Refining a nanobody against a Flavobacterium DUF3347 protein

The starting design is a 112-residue nanobody that sits against a helical surface of its target, a DUF3347 domain-containing protein from Flavobacterium. All structures and outcomes here are computed rather than measured, with binding predicted from how a model scores the interface.

Target sequence: MKNLIIAFSLFFAVGASAQAKKQLTPAKATPKAAVVAAPKLTNLEKAQKNVADLNAFIPLSAEKQATFTELFTTKYKMLEGAGDSADRKQIISYQIARKIEASIDAESFEKIKSNETLFQKLTN

Starting nanobody: EVQLVESGGGLVQAGGSLRLSCVASGITISNDFMAWYRQPPGNERDWVATILGEETFYADSVKGRFTVSRDNAKNTLYLQMNSLEPEDTATYYCWDFDNSIWGQGTLVTVSS

Here is the predicted structure of the unmutated complex.
């Protein structure tokens, strides 16, 4: 039951997130110009790129990939909520780094930290 | 044996308040990365608030109205919801990243 709810929510958020971002705040963030530009990446799509980059560097089980997808999706949501606050973004980055560290073995984490480009992508 | 159980949902008039609880059993949540999500009827699950260490983060739609907190002695995560609007109607889910677990949800209905 719980795993079904999580899987259903995470998987189907992709289909709606790309074109239906207005489901989240349909009336509050009305754009001034009705520009139908190329869709920006959703938070889920950004998170999936984070997981793909991480998995290519340090292979992850399918279960770990799903777990990190949830983490990175939430990271991007929190970064949006932080607005222009550099202090709050730094707190988010620090805490995400700590959660990555707690979620993998120490050798793998040291490799990720040594790859500064990847590390910055995963934590920001 | 390991579970998160939400409670405190119900029917409330717009402008009212509710306090949701998420009680953990089989695990200790004291330093966990935890969040509240909500799923409005017929819509996708949407992020509401996160507690991470002593820091809290909120979706723009709930800032100033909702407060997430944690009581380690009771092993419970809370969501205080004030100034409720009909758009807040949803099933609210508690999530714990560290243990990779979701609660089963509690329904909040806000009538106009």
């Amino acid at each position: 039951m719980k795993n079904l709810i999580i899987a259903f929510s995470l998987f189907f958020a992709v289909g709606a997130s790309a074109q239906a971002k207005k489901q989240l705040t349909p009336a509050k963030a009305t754009p001034k110009a009705a520009v139908v530009a190329a869709p920006k990446l959703t938070n889920l799509e950004k998170a999936q790129k984070n997981v793909a980059d991480l998995n290519a560097f340090i292979p992850l089980s399918a279960e770990k990939q799903a777990t990190f997808t949830e983490l990175f999706t939430t990271k991007y949501k929190m970064l949006e909520g932080a607005g222009d606050s550099a202090d709050r973004k730094q707190i988010i980055s620090y805490q995400i780094a700590r959660k990555i560290e707690a979620s993998i073995d120490a050798e793998s984490f040291e490799k990720i930290k040594s790859n500064e480009t990847l590390f910055q992508k995963l934590t920001n | 044996e390991v579970q998160l159980v939400e409670s405190g949902g119900g029917l409330v008039q717009a402008g009212g308040s509710l306090r949701l609880s998420c009680v953990a059993s089989g695990i200790t949540i004291s330093n966990d990365f935890m969040a509240w999500y909500r799923q409005p009827p017929g819509n996708e699950r949407d992020w509401v608030a996160t507690i991470l260490g002593e820091e809290t983060f909120y979706a723009d739609s709930v800032k100033g109205r909702f407060t997430v907190s944690r009581d380690n002695a009771k092993n419970t995560l809370y969501l205080q919801m004030n100034s409720l609007e009909p758009e807040d109607t949803a099933t609210y889910y508690c999530w714990d990243f560290d243990n990779s677990i979701w609660g089963q949800g509690t329904l909040v209905t806000v009538s106009s």

Numbering is sequential along each chain and follows no antibody scheme. In CDR1, binder F33 lies among target L71, T74, M78, I96 and K99. CDR2 reaches target M78 and the stretch from R88 to K99, while CDR3 meets target T67, E70, L71, T74 and K99. The framework takes part too: binder Y37 hydrogen-bonds to target T74, binder D46 forms a salt bridge with target K77, and binder W47 rests on target K77 and M78. Each design makes replacements in the binder and is compared with the best so far, called the reference.

1. E55L, W95Q and F97K alter residues that touch, respectively, target I91; E70 and T74; and T67, L71 and K99. Predicted binding is far weaker. The nanobody docks differently, and none of the new side chains holds a contact. Losing two aromatics is a plausible cause, though the replacements cannot be judged separately.

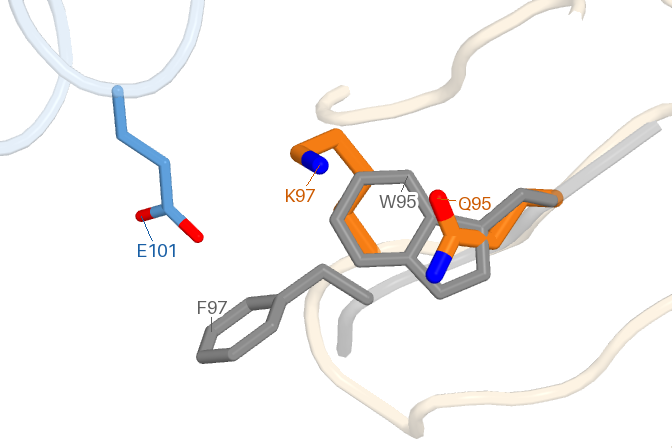
F97K and W95Q near target E101, with the old binder overlaid on the new pose, old side chains in gray, new ones in orange and target residues in blue. The close-ups each come from a single predicted structure, whose polar contacts are dashed; a bond that most other predictions lack is treated as absent in the text.

2. D32E lengthens a CDR1 aspartate that only grazes target K99. The design scores below the reference. E32 finds no steady partner and the pose shifts, costing binder W95 its packing against target E70 and binder D98 its packing against target K99. Since the charge is unchanged, the extra length may be disturbing how the loop sits.

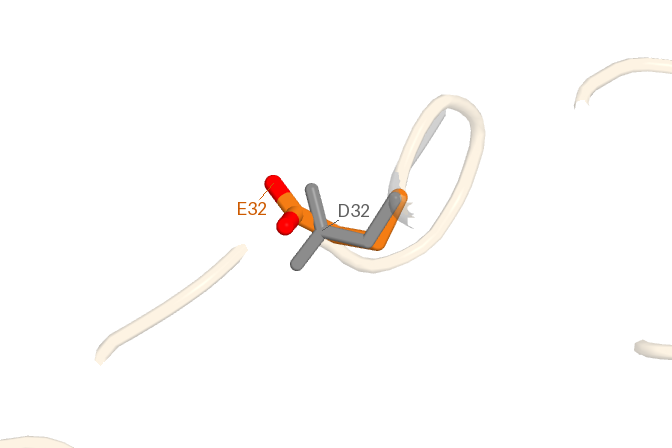
D32E, with the old binder overlaid on the new pose and no target residue close enough to draw.

3. E55V, F57V and D98Y come together. Binder E55 touches target I91, binder F57 lies against target M78, R88 and I92, and binder D98 forms a salt bridge with target K99. The combination is computed to be strongly unfavorable. No reliable pose emerges, so it is only an inference that the missing ring and charge are responsible.

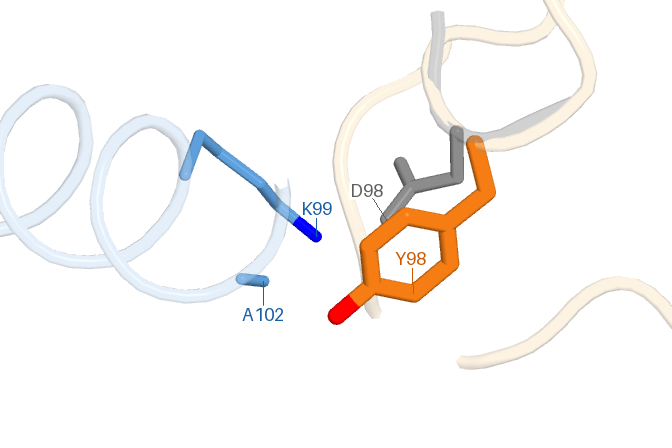
D98Y near target K99 and A102, with the variant placed on the earlier pose.

4. F97W enlarges the CDR3 ring that rests against target T67, L71 and K99. By the score, this design is far inferior, and the nanobody cannot be placed with confidence. The space that holds a phenyl ring may be too tight for an indole.

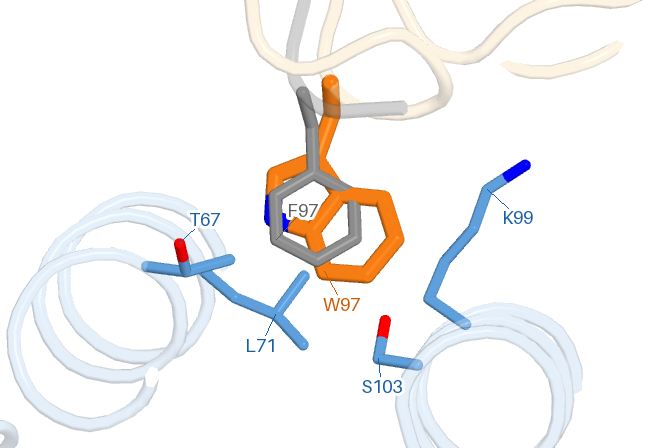
F97W among target T67, L71, K99 and S103.

5. G53D adds an acidic side chain at a CDR2 position with no steady target contact. Predicted binding is stronger, and this becomes the reference. D53 only brushes target Q95, which explains little. Replacing a flexible glycine may also steady the loop.

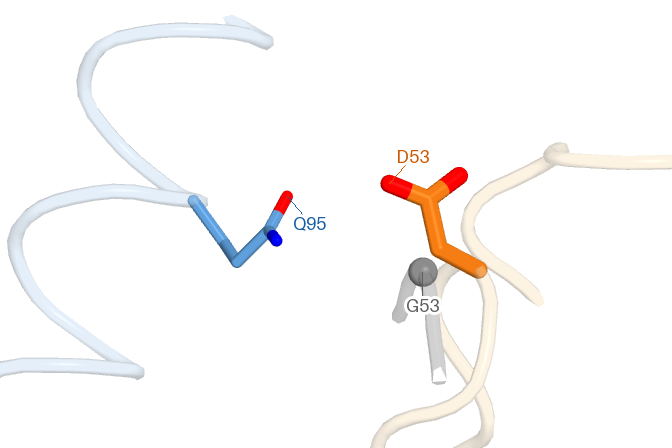
G53D beside target Q95.

6. N31D, E54G and E55Y span CDR1 and CDR2. In the reference, binder N31 grazes target K99, binder E54 has no steady partner, and binder E55 touches target I91. The design scores above the reference, and all three replacements carry forward. Their contacts look much as before, but binder D53 now packs against target Q95. A subtly reshaped CDR2 could explain the gain, though no single replacement can take the credit.

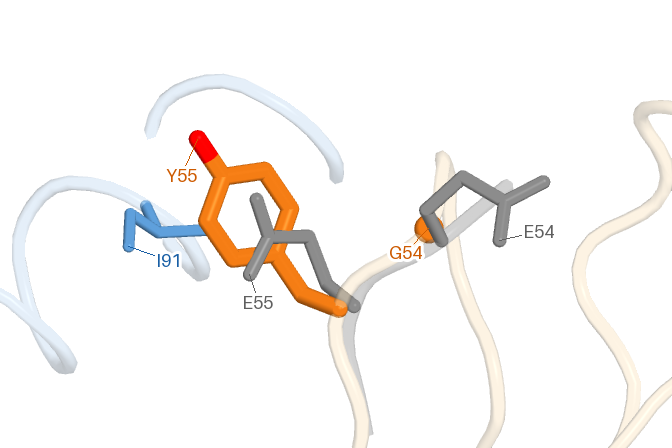
E55Y and E54G with target I91.

7. F33R, Y58Q and W95Y exchange three aromatics. Binder F33 contacts target L71, T74, M78, I96 and K99, and binder Y58 skims target G81. Binder W95 lies against target E70, L71 and T74, hydrogen-bonding to the glutamate. Predicted binding is much weaker, with no dependable pose. Arginine seems ill suited to a largely nonpolar patch beside a lysine, but the other replacements may contribute.

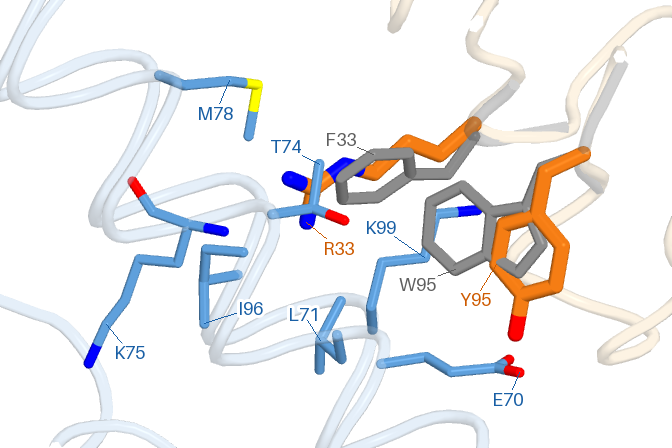
F33R and W95Y placed on the earlier pose, with target E70, L71, T74, K75, M78, I96 and K99.

8. F97L puts a branched aliphatic side chain in place of the ring touching target T67, L71 and K99. The result falls far below the reference. Of those partners, L97 keeps only L71. As the pose shifts, binder F33 loses target I96, and binder W102 loses its hydrogen bond and packing with target E70. Hydrophobicity alone appears insufficient here, and together with F97W this suggests a close fit to phenylalanine's size and shape.

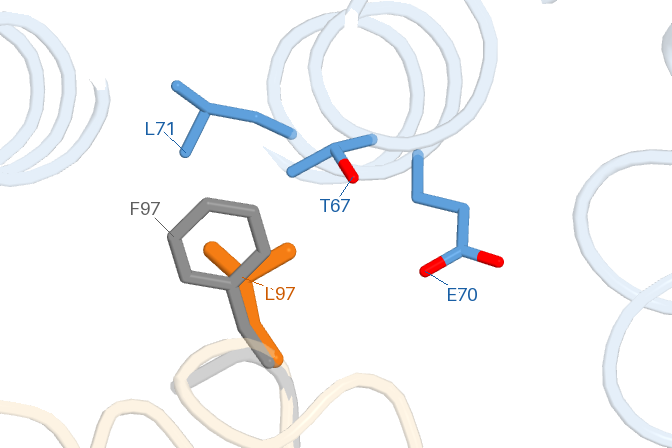
F97L with target T67, E70 and L71, the old binder overlaid on the new pose.

9. T56S, F57L and F97V shrink three side chains. Binder T56 hydrogen-bonds through its backbone to target R88, binder F57 covers target M78, R88 and I92, and binder F97 meets target T67, L71 and K99. This design is inferior by the score. The nanobody adopts a different pose, with L57 against target M78, Q95, I96 and K99, while S56 grazes target T74 and V97 grazes target I91. The new packing may partly compensate for the lost rings.

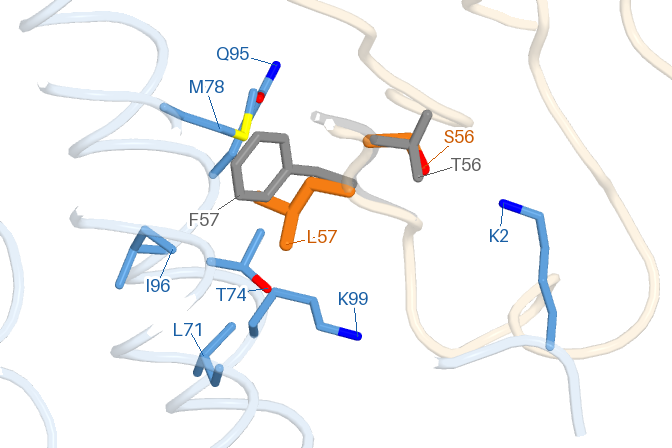
F57L and T56S with target K2, L71, T74, M78, Q95, I96 and K99, the old binder overlaid on the new pose.

10. L52V shortens a CDR2 side chain that leans on target Q95. Predicted binding is far stronger, making this the new reference. V52 still meets Q95, so its contacts alone do not explain the gain. The pose does shift, and the more compact side chain may let the surrounding interface settle more snugly.

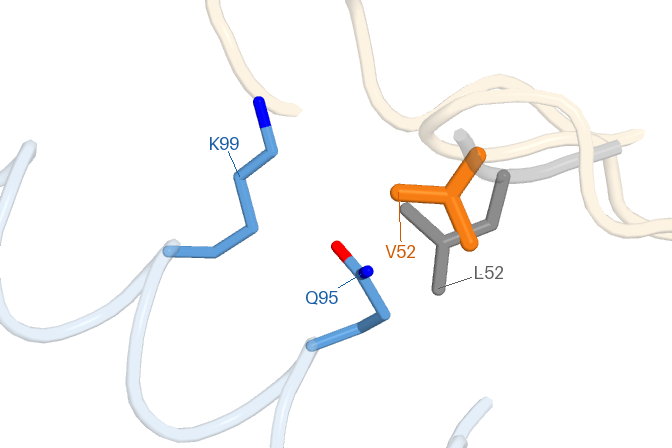
L52V beside target Q95 and K99.

11. D98L swaps in a nonpolar side chain for the aspartate that packs against target K99 and pairs with its charge. The replacement is computed to be highly unfavorable. L98 holds no contact, the pose moves, and binder F97 loses a contact it has in the reference with target F68. The salt bridge probably helps position CDR3.

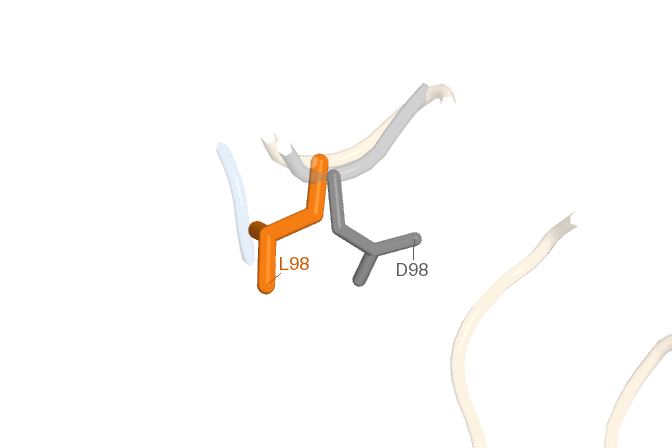
D98L, with the old binder overlaid on the new pose and no target residue near enough to show.

12. Y55I, T56Y and D98Y change the residues that respectively touch target I91, make a backbone hydrogen bond to target R88, and pair with target K99. The design scores far below the reference. I55 and Y56 preserve their positions' contacts, but Y98 has no steady partner. In the shifted pose, binder D31, W95 and F97 lose interactions with target K99, L71 and F68, respectively. Given D98L, the missing salt bridge is the leading suspect, though this design does not isolate it.

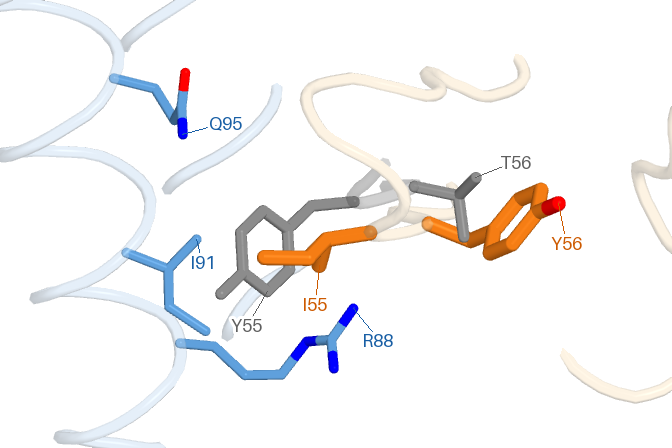
Y55I and T56Y with target R88, I91 and Q95.

13. Y55F removes the hydroxyl from the ring resting on target I91. Predicted binding is about the same, and the reference keeps its tyrosine. F55 also lies against I91, suggesting that the hydroxyl adds little.

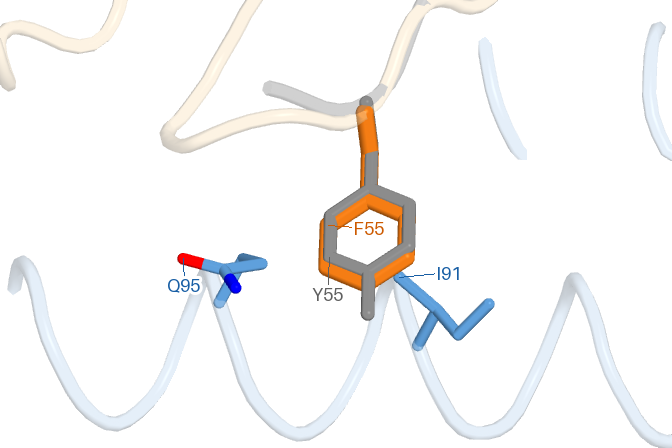
Y55F beside target I91 and Q95.

14. Y55D trades that same ring on target I91 for a short acidic side chain. The design scores roughly level with the reference, so Y55 stays. In a shifted pose, D55 still touches I91 and adds a hydrogen bond to target Q95. That bond may offset the lost ring, or the position may simply be permissive.

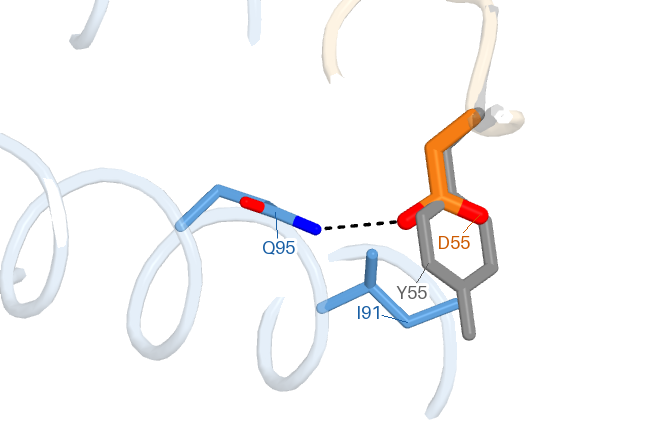
Y55D with target I91 and Q95, the old binder overlaid on the new pose.

15. W95Q replaces the indole that hydrogen-bonds to target E70 and spreads across target E70, L71 and T74. By the score, the design is greatly inferior. The new glutamine scarcely reaches E70, and the pose slides: binder F33 gives up target L71 and I96 while gaining target Q95, and binder D31 loses its backbone hydrogen bond to target K99. Glutamine can donate hydrogen bonds too, so the broad, rigid ring is probably what is missed.

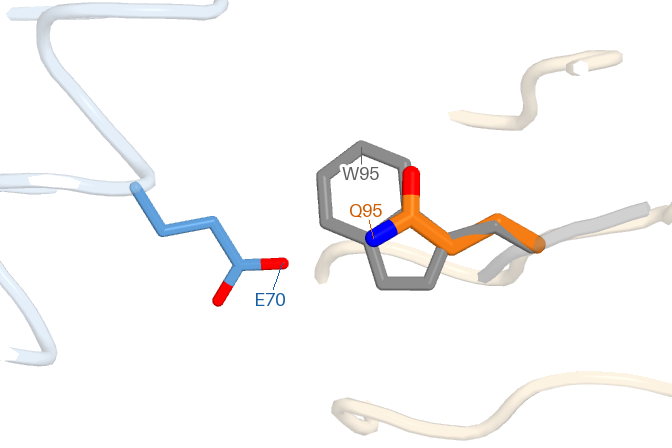
W95Q near target E70, with the old binder overlaid on the new pose.

16. Y55L, F57L and F97L turn three aromatics into leucines. Binder Y55 touches target I91, binder F57 covers target M78, R88, I91 and I92, and binder F97 meets target T67, F68, L71 and K99. Predicted binding is far weaker, and the nanobody's placement is uncertain. F97L was already strongly unfavorable in an earlier reference, so the cost of the other two replacements is unclear.

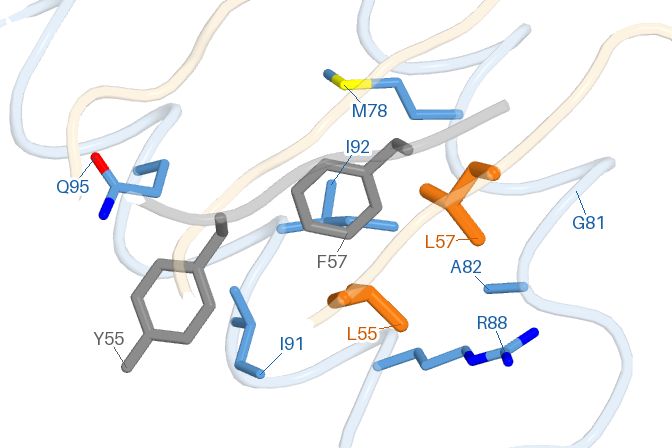
F57L and Y55L with target M78, G81, A82, R88, I91, I92 and Q95.

The best overall is design 10, which carries N31D, L52V, G53D, E54G and E55Y. It scores far above the starting design, and its interface is predicted with confidence.

Final nanobody: EVQLVESGGGLVQAGGSLRLSCVASGITISDDFMAWYRQPPGNERDWVATIVDGYTFYADSVKGRFTVSRDNAKNTLYLQMNSLEPEDTATYYCWDFDNSIWGQGTLVTVSS

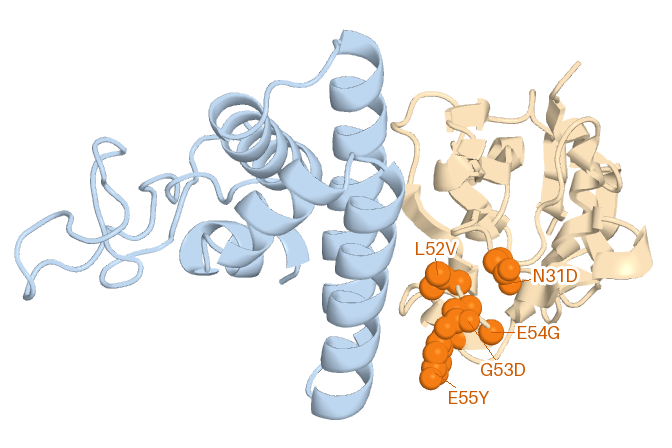
The final complex, with the target in pale blue, the binder in pale orange and side chains that differ from the start as orange spheres.

For this target, the predictions favor aromatic packing against the helices, supported by polar pairings. The clearest evidence lies in CDR3: tryptophan at binder 95 against target E70, L71 and T74, phenylalanine at binder 97 against target T67, F68, L71 and K99, and aspartate at binder 98 to pair with target K99. Binder F33 and F57 cover the surface around target M78 and look worth keeping, although they are only ever replaced in combinations. The framework contacts from binder Y37, D46, W47, K63 and W102 remain untested.

The room for predicted improvement lies mainly in CDR2, with a compact valine at binder 52 and an aspartate at binder 53, both facing target Q95. Binder 55 accepts tyrosine, phenylalanine or aspartate about equally. The predictions argue against enlarging or shrinking binder F97, removing the ring of W95 or the charge of D98, and lengthening D32 to glutamate, even though that residue hardly reaches the target.